The target is small ribosomal subunit protein uS15 from Helicobacter pylori.

Target sequence: MALNLEKKQEIIKAFATKENDTGSCEVQVALLNERIKLLTEHLKANPKDHSSRLGLLKLVAQRRNLLKYIKRTNHARYVVLIEKLGIKDR

Starting nanobody, numbered sequentially along its chain: EVQLVESGGGVVQPGGSLRLSCAASGFDVKDNALYWYRQAAGIERELIASIDPVEETYYVDSVKGRFTISRDNSENTMYLQMNSLRAEDTGLYYCAKDGDDAGPISLGPDDDLLVWGQGTLVTVSS

Predicted structure:
């Protein structure tokens, strides 16, 4: 499930670490997180949509890899990010 | 009770072939999307192939043309035929099925999204 442009810009503004930051790891995780939320809601209403579930699995893997990178390289930024996104650290 | 049991792993030379099996119980393979994942040492599990109830398949680029996913509804079993094996194919191979839960947002394993088997080890040694 793709984000519309307006929502994408809102997320970029909320998670940018500097002015005009559109590509930082935090922004990328936040965009993935919103796409995951949208796709999760879609699958609750459409549980047999196997194509969308494949897409969700790919997005979750991408988010996990980026979060592991942030945690390894800057733990303080990682803690702030997961709190803002409501993500549990297991 | 839902169970997935992988088998068929082993040691093989580069260029060789293996066929993995995933025996399912507690559900019908014909009605579910099924997946193969691979985990190499030091990295996370990665999706490598899937098949859905209408037999539409997906393969990650690194295995396209070499691996074939299939299923036998009468045996309630999914297969992964692996040909032209390379050293980088070494790893633990898991089968999985769609879970009933769309899953909470979490960092942990994808346990809530999928139901997993225990894995079978494939070693490609030169």
């Amino acid at each position: 499930m793709a984000l519309n442009l307006e929502k994408k810009q809102e997320i970029i503004k909320a998670f940018a670490t500097k002015e005009n930051d559109t590509g930082s790891c935090e922004v990328q995780v936040a965009l993935l997180n919103e796409r995951i939320k949208l796709l999760t809601e879609h699958l609750k209403a459409n549980p047999k949509d196997h194509s969308s579930r494949l897409g969700l699995l790919k997005l979750v893997a991408q988010r996990r890899n980026l979060l592991k990178y942030i945690k390894r390289t800057n733990h303080a930024r990682y803690v702030v990010l997961i709190e803002k996104l409501g993500i549990k650290d297991r | 009770e839902v169970q997935l049991v992988e088998s068929g792993g082993g040691v093989v030379q580069p260029g060789g072939s293996l066929r993995l099996s995933c025996a399912a119980s507690g559900f019908d393979v014909k009605d579910n999307a099924l997946y193969w994942y691979r985990q190499a040492a030091g990295i996370e599990r990665e999706l490598i192939a899937s098949i859905d109830p209408v037999e539409e398949t997906y393969y990650v680029d690194s295995v396209k043309g070499r691996f074939t996913i299939s299923r036998d509804n009468s045996e309630n079993t999914m297969y992964l035929q692996m040909n032209s094996l390379r050293a980088e194919d070494t790893g633990l191979y898991y089968c999985a099925k769609d879970g009933d839960d769309a899953g909470p947002i979490s960092l942990g394993p994808d346990d809530d999204l999928l139901v997993w088997g225990q894995g079978t080890l494939v070693t490609v040694s030169s």

All structures and binding changes here are computed, not measured, and reflect how a prediction rates each variant's interface.

The first variant combines L107K and D110L in the binder's CDR3, and it is predicted to diminish binding. In the starting design, Leu107 rests against the target's Leu67, Ile87 and Asp89, while Asp110 forms a salt bridge with target Arg64. The variant cannot be placed reliably on the target. Losing a hydrophobic contact, a charge pair or both could explain this, and the starting design remains the running best.

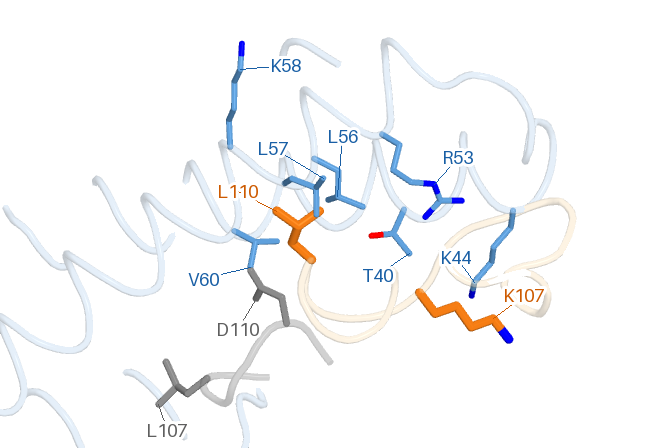
L107K and D110L are laid onto the earlier pose, with old side chains gray, new ones orange and target residues, including Arg53, Leu57 and Val60, blue. Here and below, any dashes link polar atoms that lie close in one sampled model; the text counts only contacts that most of the models share.

Pairing Y35L in CDR1 with G99W in CDR3 is expected to reduce affinity. Tyr35 lies against target Leu57, whereas Gly99 has no consistent partner. With no dependable pose for the variant, the cause is uncertain: leucine may cover Leu57 less well, or the loop may lack room for tryptophan. Neither substitution is kept.

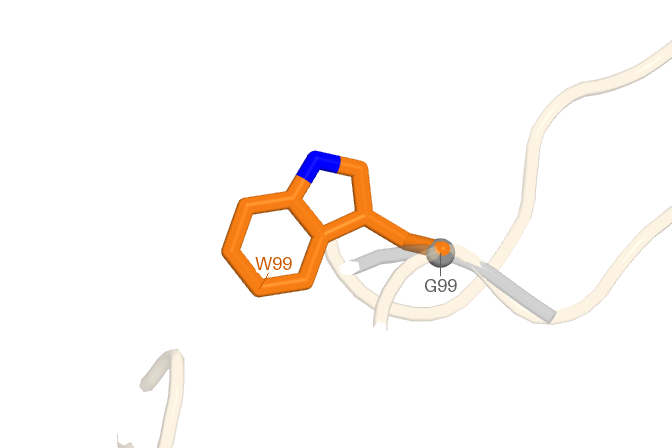
G99W is laid onto the earlier pose, with no target residue near enough to be drawn.

S50D in CDR2, together with D98S in CDR3, comes out behind in the prediction. Ser50 only grazes target Leu54, but Asp98 hydrogen-bonds to target His50 and forms a salt bridge with target Arg53. No clear binding mode emerges for the variant, plausibly because it gives up that charge pair while placing a carboxylate beside a hydrophobic residue.

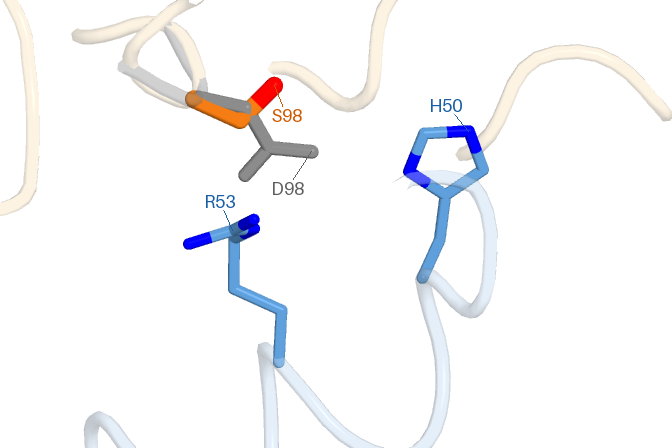
D98S is overlaid on the earlier pose beside target His50 and Arg53.

Replacing two CDR3 glycines through G103Q and G108F is predicted to boost binding. Position 103 stays peripheral, trading a faint contact with target Thr40 for one with Lys44. Phe108, however, lies against target Arg64 and Arg90, which glycine hardly reaches, and aromatic rings generally pair well with arginine's flat charged group.

Nearby, binder Ile105 gains a backbone hydrogen bond with target Lys88, binder Leu107 exchanges target Ile87 for Arg64, and binder Pro109 replaces Leu113 against target Val60. The benefit could come from either substitution or from these adjustments along the loop. Both substitutions enter the running best.

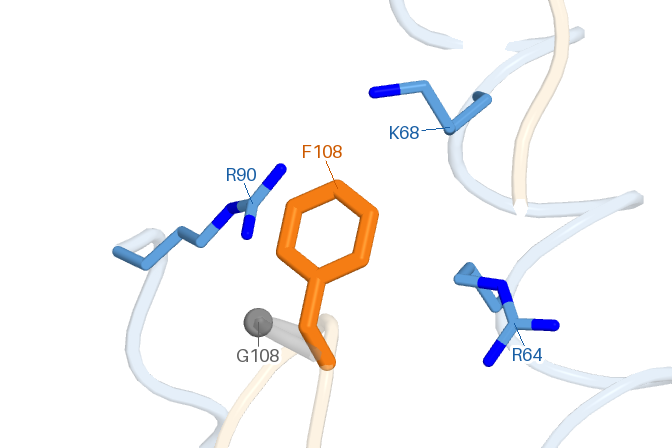
G108F is shown with target Arg64, Lys68 and Arg90.

P53S in CDR2 and P109W in CDR3 are predicted to be tolerated together, with little net change. Ser53 retains only a trace of proline's contact with target His50. Trp109 leaves target Val60 for Arg64, Lys68 and Arg90, and hydrogen-bonds to the backbone of target Lys88. The pose shifts, and although other contacts form, binder Pro104 loses its hold on target Ile36, Thr40 and Arg63. Gains and losses appear to cancel, so the running best stands.

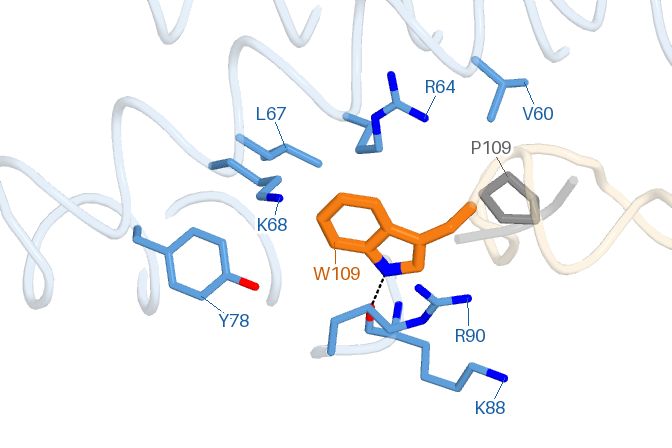
P109W appears among target residues including Val60, Arg64, Lys68, Lys88 and Arg90.

On its own, S106D in CDR3 leaves predicted binding about the same. Ser106 hydrogen-bonds through its backbone to target Arg63, whereas Asp106 merely brushes the target's Arg63, Ile87 and Lys88. The backbone bond between binder Ile105 and target Lys88 also disappears. A negative charge in these basic surroundings may offset the losses, but the substitution is not carried forward.

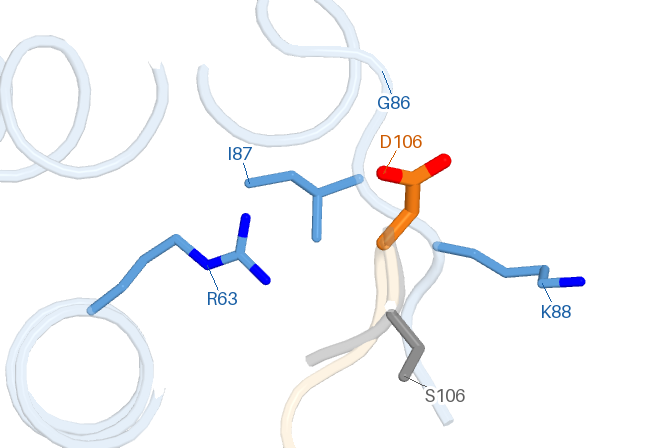
S106D is shown beside target Arg63, Gly86, Ile87 and Lys88.

The neighbouring substitution I105P is predicted to be damaging. Ile105 both leans on target Lys88 and pairs with its backbone, while Pro105 makes only glancing contacts there. Binder Pro104 also loses its contacts with target Ile36, Thr40 and Arg63. Proline has no backbone NH and restricts the chain's geometry, so it probably disturbs the fit of this whole stretch. Ile105 stays.

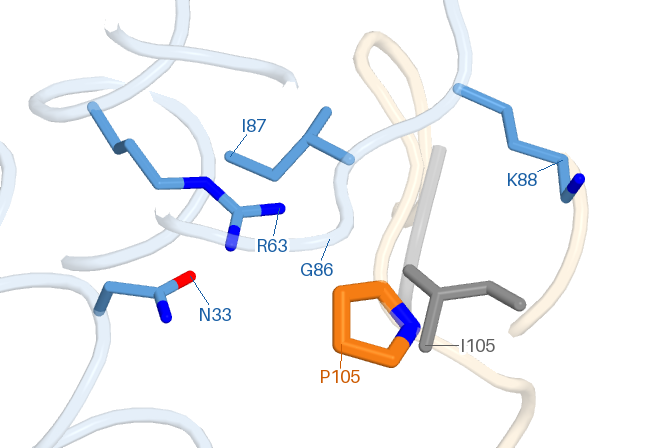
I105P is drawn with target Asn33, Arg63, Gly86, Ile87 and Lys88.

A variant carrying L107I and L113V in CDR3 comes out far behind in the prediction. Leu107 contacts the target's Arg64, Leu67 and Asp89 and shares a backbone hydrogen bond with its Lys88, while Leu113 meets target Leu57. Although both replacements remain hydrophobic, the variant has no reliable pose. Isoleucine and valine branch closer to the backbone than leucine does, suggesting that shape matters at one or both sites.

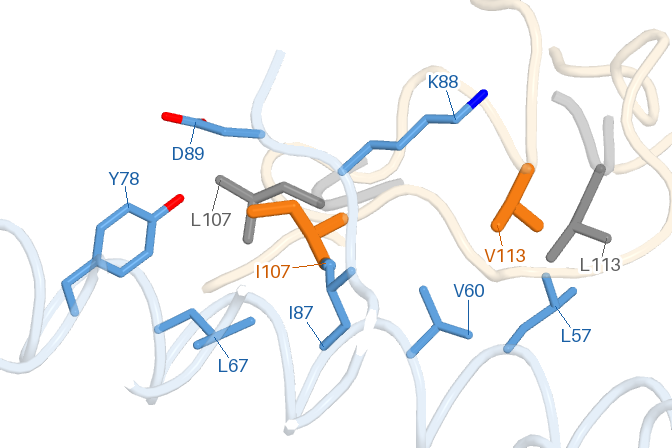
L107I and L113V are shown with target residues including Leu57, Val60, Leu67 and Asp89.

L114Y, also in CDR3, is expected to reduce affinity sharply. Leu114 makes a hydrophobic contact with target Leu57, and with tyrosine the prediction no longer settles on a convincing complex. Because this substitution comes alone, the effect can be assigned to it. The larger, hydroxyl-bearing ring probably fits poorly in the space that leucine fills.

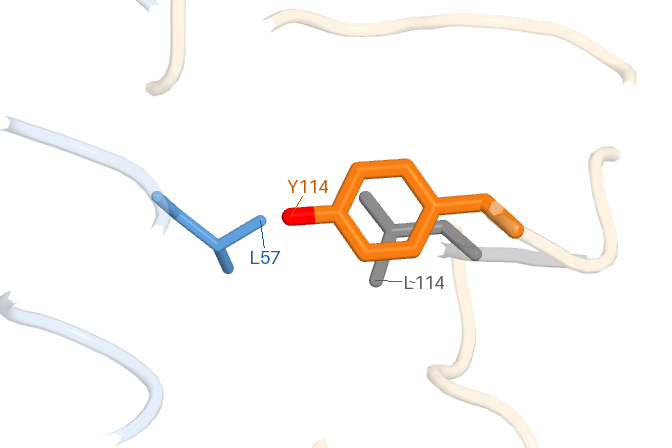
L114Y is laid onto the earlier pose next to target Leu57.

Together, the CDR3 substitutions D98H and F108Q are predicted to be advantageous. His98 stays against target Arg53, with a hydrogen bond replacing aspartate's salt bridge. Gln108 keeps phenylalanine's contact with target Arg90 but lets go of Arg64. Elsewhere, binder Gln103 now settles against target Lys37 and Thr40 and hydrogen-bonds to target Glu41, while binder Pro104 loses its contact with Thr40.

Giving up a salt bridge and an aromatic contact can thus accompany a predicted gain, perhaps because another part of the loop fits more closely. Neither substitution can be credited separately, and both join the running best.

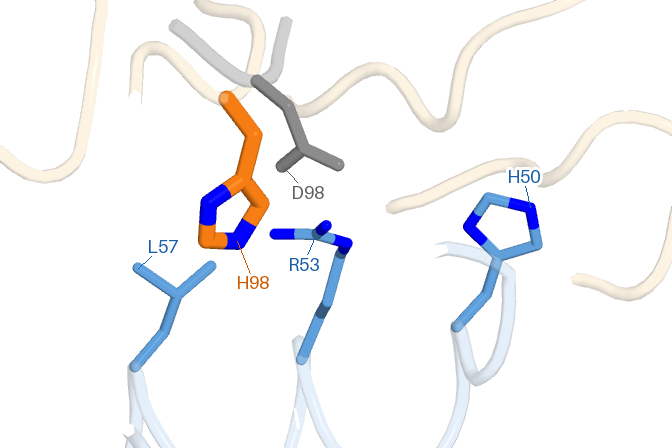
D98H is shown with target His50, Arg53 and Leu57.

With S50W in CDR2, binding is predicted to diminish greatly. The small Ser50 just reaches target Leu54, and the tryptophan variant yields no trustworthy pose. A light contact need not mean there is a cavity to fill: the bulky ring may crowd the target or the binder's own neighbouring residues. Serine is retained.

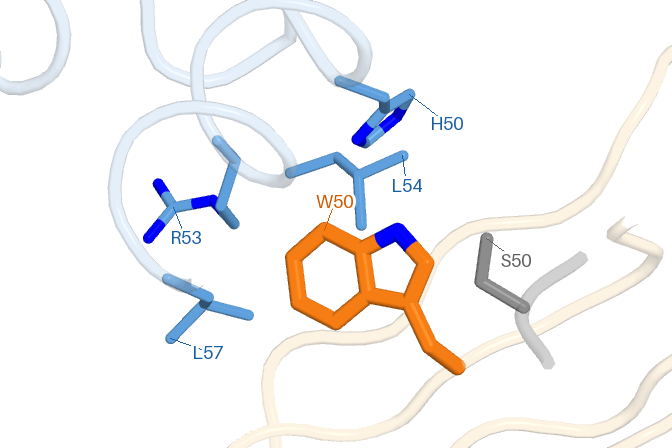
S50W appears with target His50, Arg53, Leu54 and Leu57.

Combining H98D with S106K in CDR3 is predicted to be highly damaging. Asp98 recovers its salt bridge with target Arg53, but the pose shifts and binder Asp101 loses its own bridge to that arginine. Binder Gln103 also slips off target Lys37 and Thr40. Lys106 finds no stable partner, whereas serine skims target Arg63, Lys88 and Arg90. Repulsion from that basic cluster is plausible, though the reversal at position 98 may contribute. The running best is unchanged.

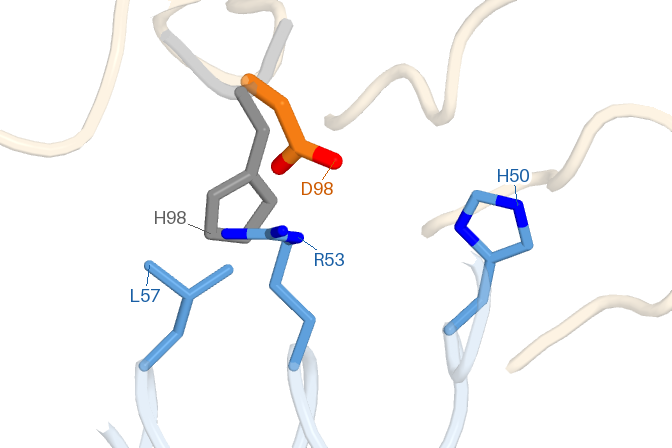
H98D is drawn beside target His50, Arg53 and Leu57.

The single CDR3 substitution D110E is expected to enhance affinity. In the running best, Asp110 no longer has a consistent target contact. Glu110 forms a salt bridge with target Arg64 and rests on target Val60, and binder Leu107 gains contact with target Lys68. The extra methylene probably carries the same charge within easier reach of the arginine while adding a little nonpolar surface. This variant becomes the running best.

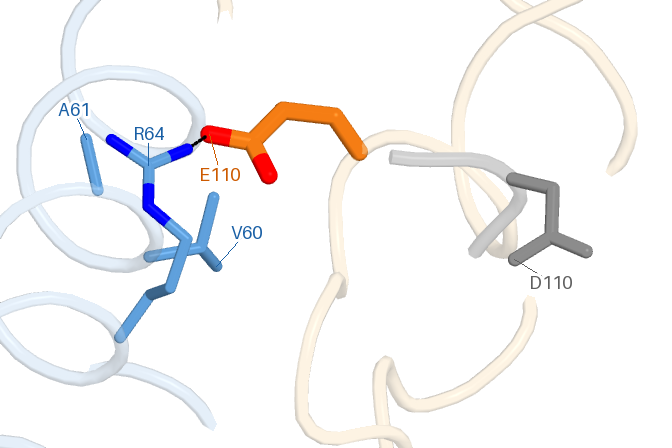
D110E is shown near target Val60, Ala61 and Arg64, with the old binder laid onto the new pose.

A102Q and Q103W, adjacent in CDR3, come out far behind in the prediction. Ala102 has only a marginal contact with target Thr40, but Gln103 lies along target Lys37 and Thr40, hydrogen-bonding to the Lys37 backbone and to target Glu41. The variant's placement is too uncertain to interpret. Tryptophan is unlikely to reproduce glutamine's polar network, although added bulk at position 102 could also matter.

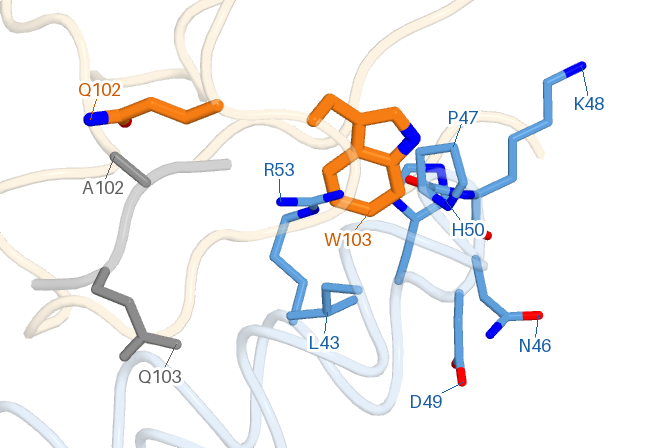
A102Q and Q103W are laid onto the earlier pose, with target residues including Leu43, Pro47, His50 and Arg53.

Y35F in CDR1 plus P104G in CDR3 is predicted to diminish binding severely. Tyr35 contacts target Leu57, while Pro104 nestles among target Ile36, Thr40 and Val60 and hydrogen-bonds through its backbone to target Arg63. No credible pose is found for the variant. Glycine would remove proline's nonpolar surface and loosen the loop, but a role for the missing tyrosine hydroxyl cannot be excluded. Both substitutions are set aside.

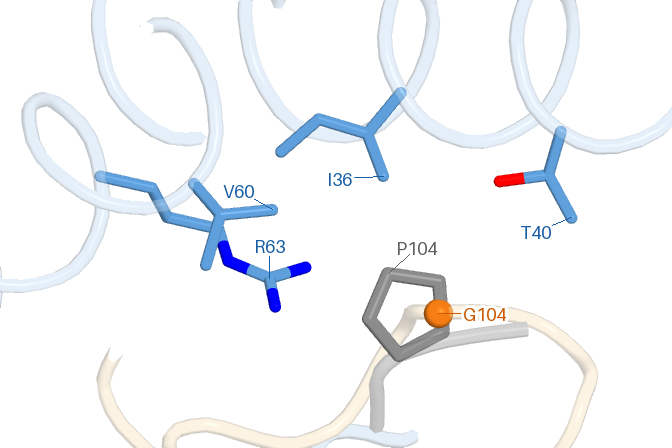
P104G is shown among target Ile36, Thr40, Val60 and Arg63.

The CDR3 pair I105G and S106I is expected to reduce affinity substantially. Their backbone hydrogen bonds to target Lys88 and Arg63 survive, and Ile106 adds contact with target Arg90. However, Gly105 lacks isoleucine's packing against Lys88. Farther away, binder His98 loses its hydrogen bond to target Arg53, and binder Asp101 parts from target Lys44 and Arg53. The disturbance seems to travel along the loop, and the running best stays as it is.

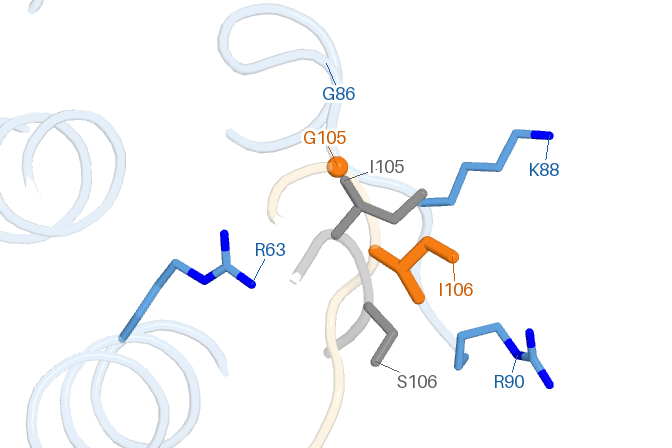
I105G and S106I appear with target Arg63, Gly86, Lys88 and Arg90.

Y35D in CDR1 is predicted to be strongly damaging. Tyr35 sets its ring against target Leu57, and the aspartate variant has no well-defined position on the target. A short, charged side chain is probably a poor partner for that hydrophobic surface. This agrees with the variants containing Y35L and Y35F, but only here is position 35 tested alone.

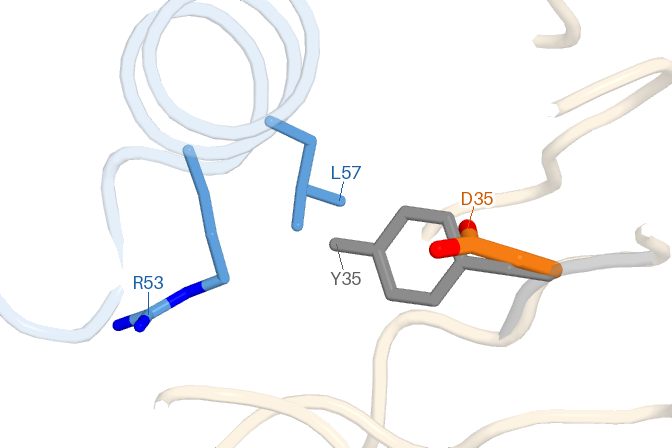
Y35D is overlaid on the earlier pose near target Arg53 and Leu57.

The best design overall carries D98H, G103Q, G108Q and D110E, all in CDR3. It comes out far ahead of the starting nanobody in the prediction, and its interface is modelled with moderate confidence.

Final sequence: EVQLVESGGGVVQPGGSLRLSCAASGFDVKDNALYWYRQAAGIERELIASIDPVEETYYVDSVKGRFTISRDNSENTMYLQMNSLRAEDTGLYYCAKHGDDAQPISLQPEDDLLVWGQGTLVTVSS

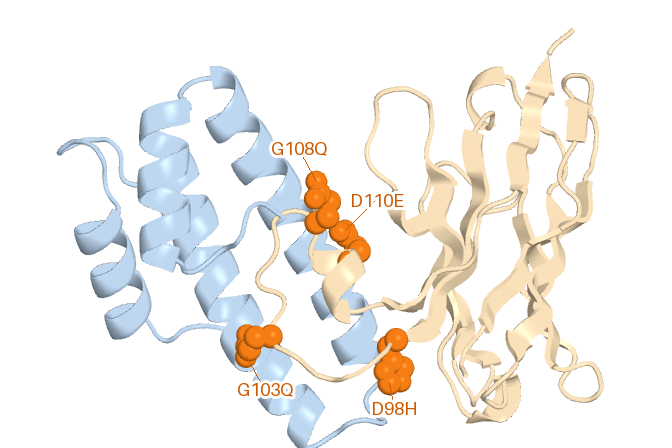
The whole final complex shows the target in pale blue and the binder in pale orange, with side chains that differ from the start as orange spheres.

Against this target, the predictions favor closely fitted hydrophobic contacts combined with polar side chains of suitable reach. Binder Tyr35 and Leu114 cover target Leu57, binder Leu113 meets target Leu56 and Val60, and binder Leu107 meets target Leu67. Binder Pro104 and Ile105 supply packing as well as backbone bonds to target Arg63 and Lys88. Binder Tyr58 against target Leu54 and Lys58, and the framework's Glu44 paired with target Lys68, extend the modelled interface but remain untested.

Among the polar positions, the clearest preference is for glutamate at binder position 110, long enough to reach target Arg64. The favored design also places Gln103 by target Lys37 and Glu41, His98 and Asp101 at target Arg53, and Gln108 against target Arg90, though the support for positions 98, 103 and 108 comes only from paired substitutions.

The predictions argue against large aromatics at binder positions 50 and 114, aspartate at 35 and proline at 105. More tentatively, paired substitutions caution against glycine at 104 or 105, lysine at 106 or 107 beside the target's basic residues, and exchanging the leucines at 107 and 113 for side chains that branch near the backbone.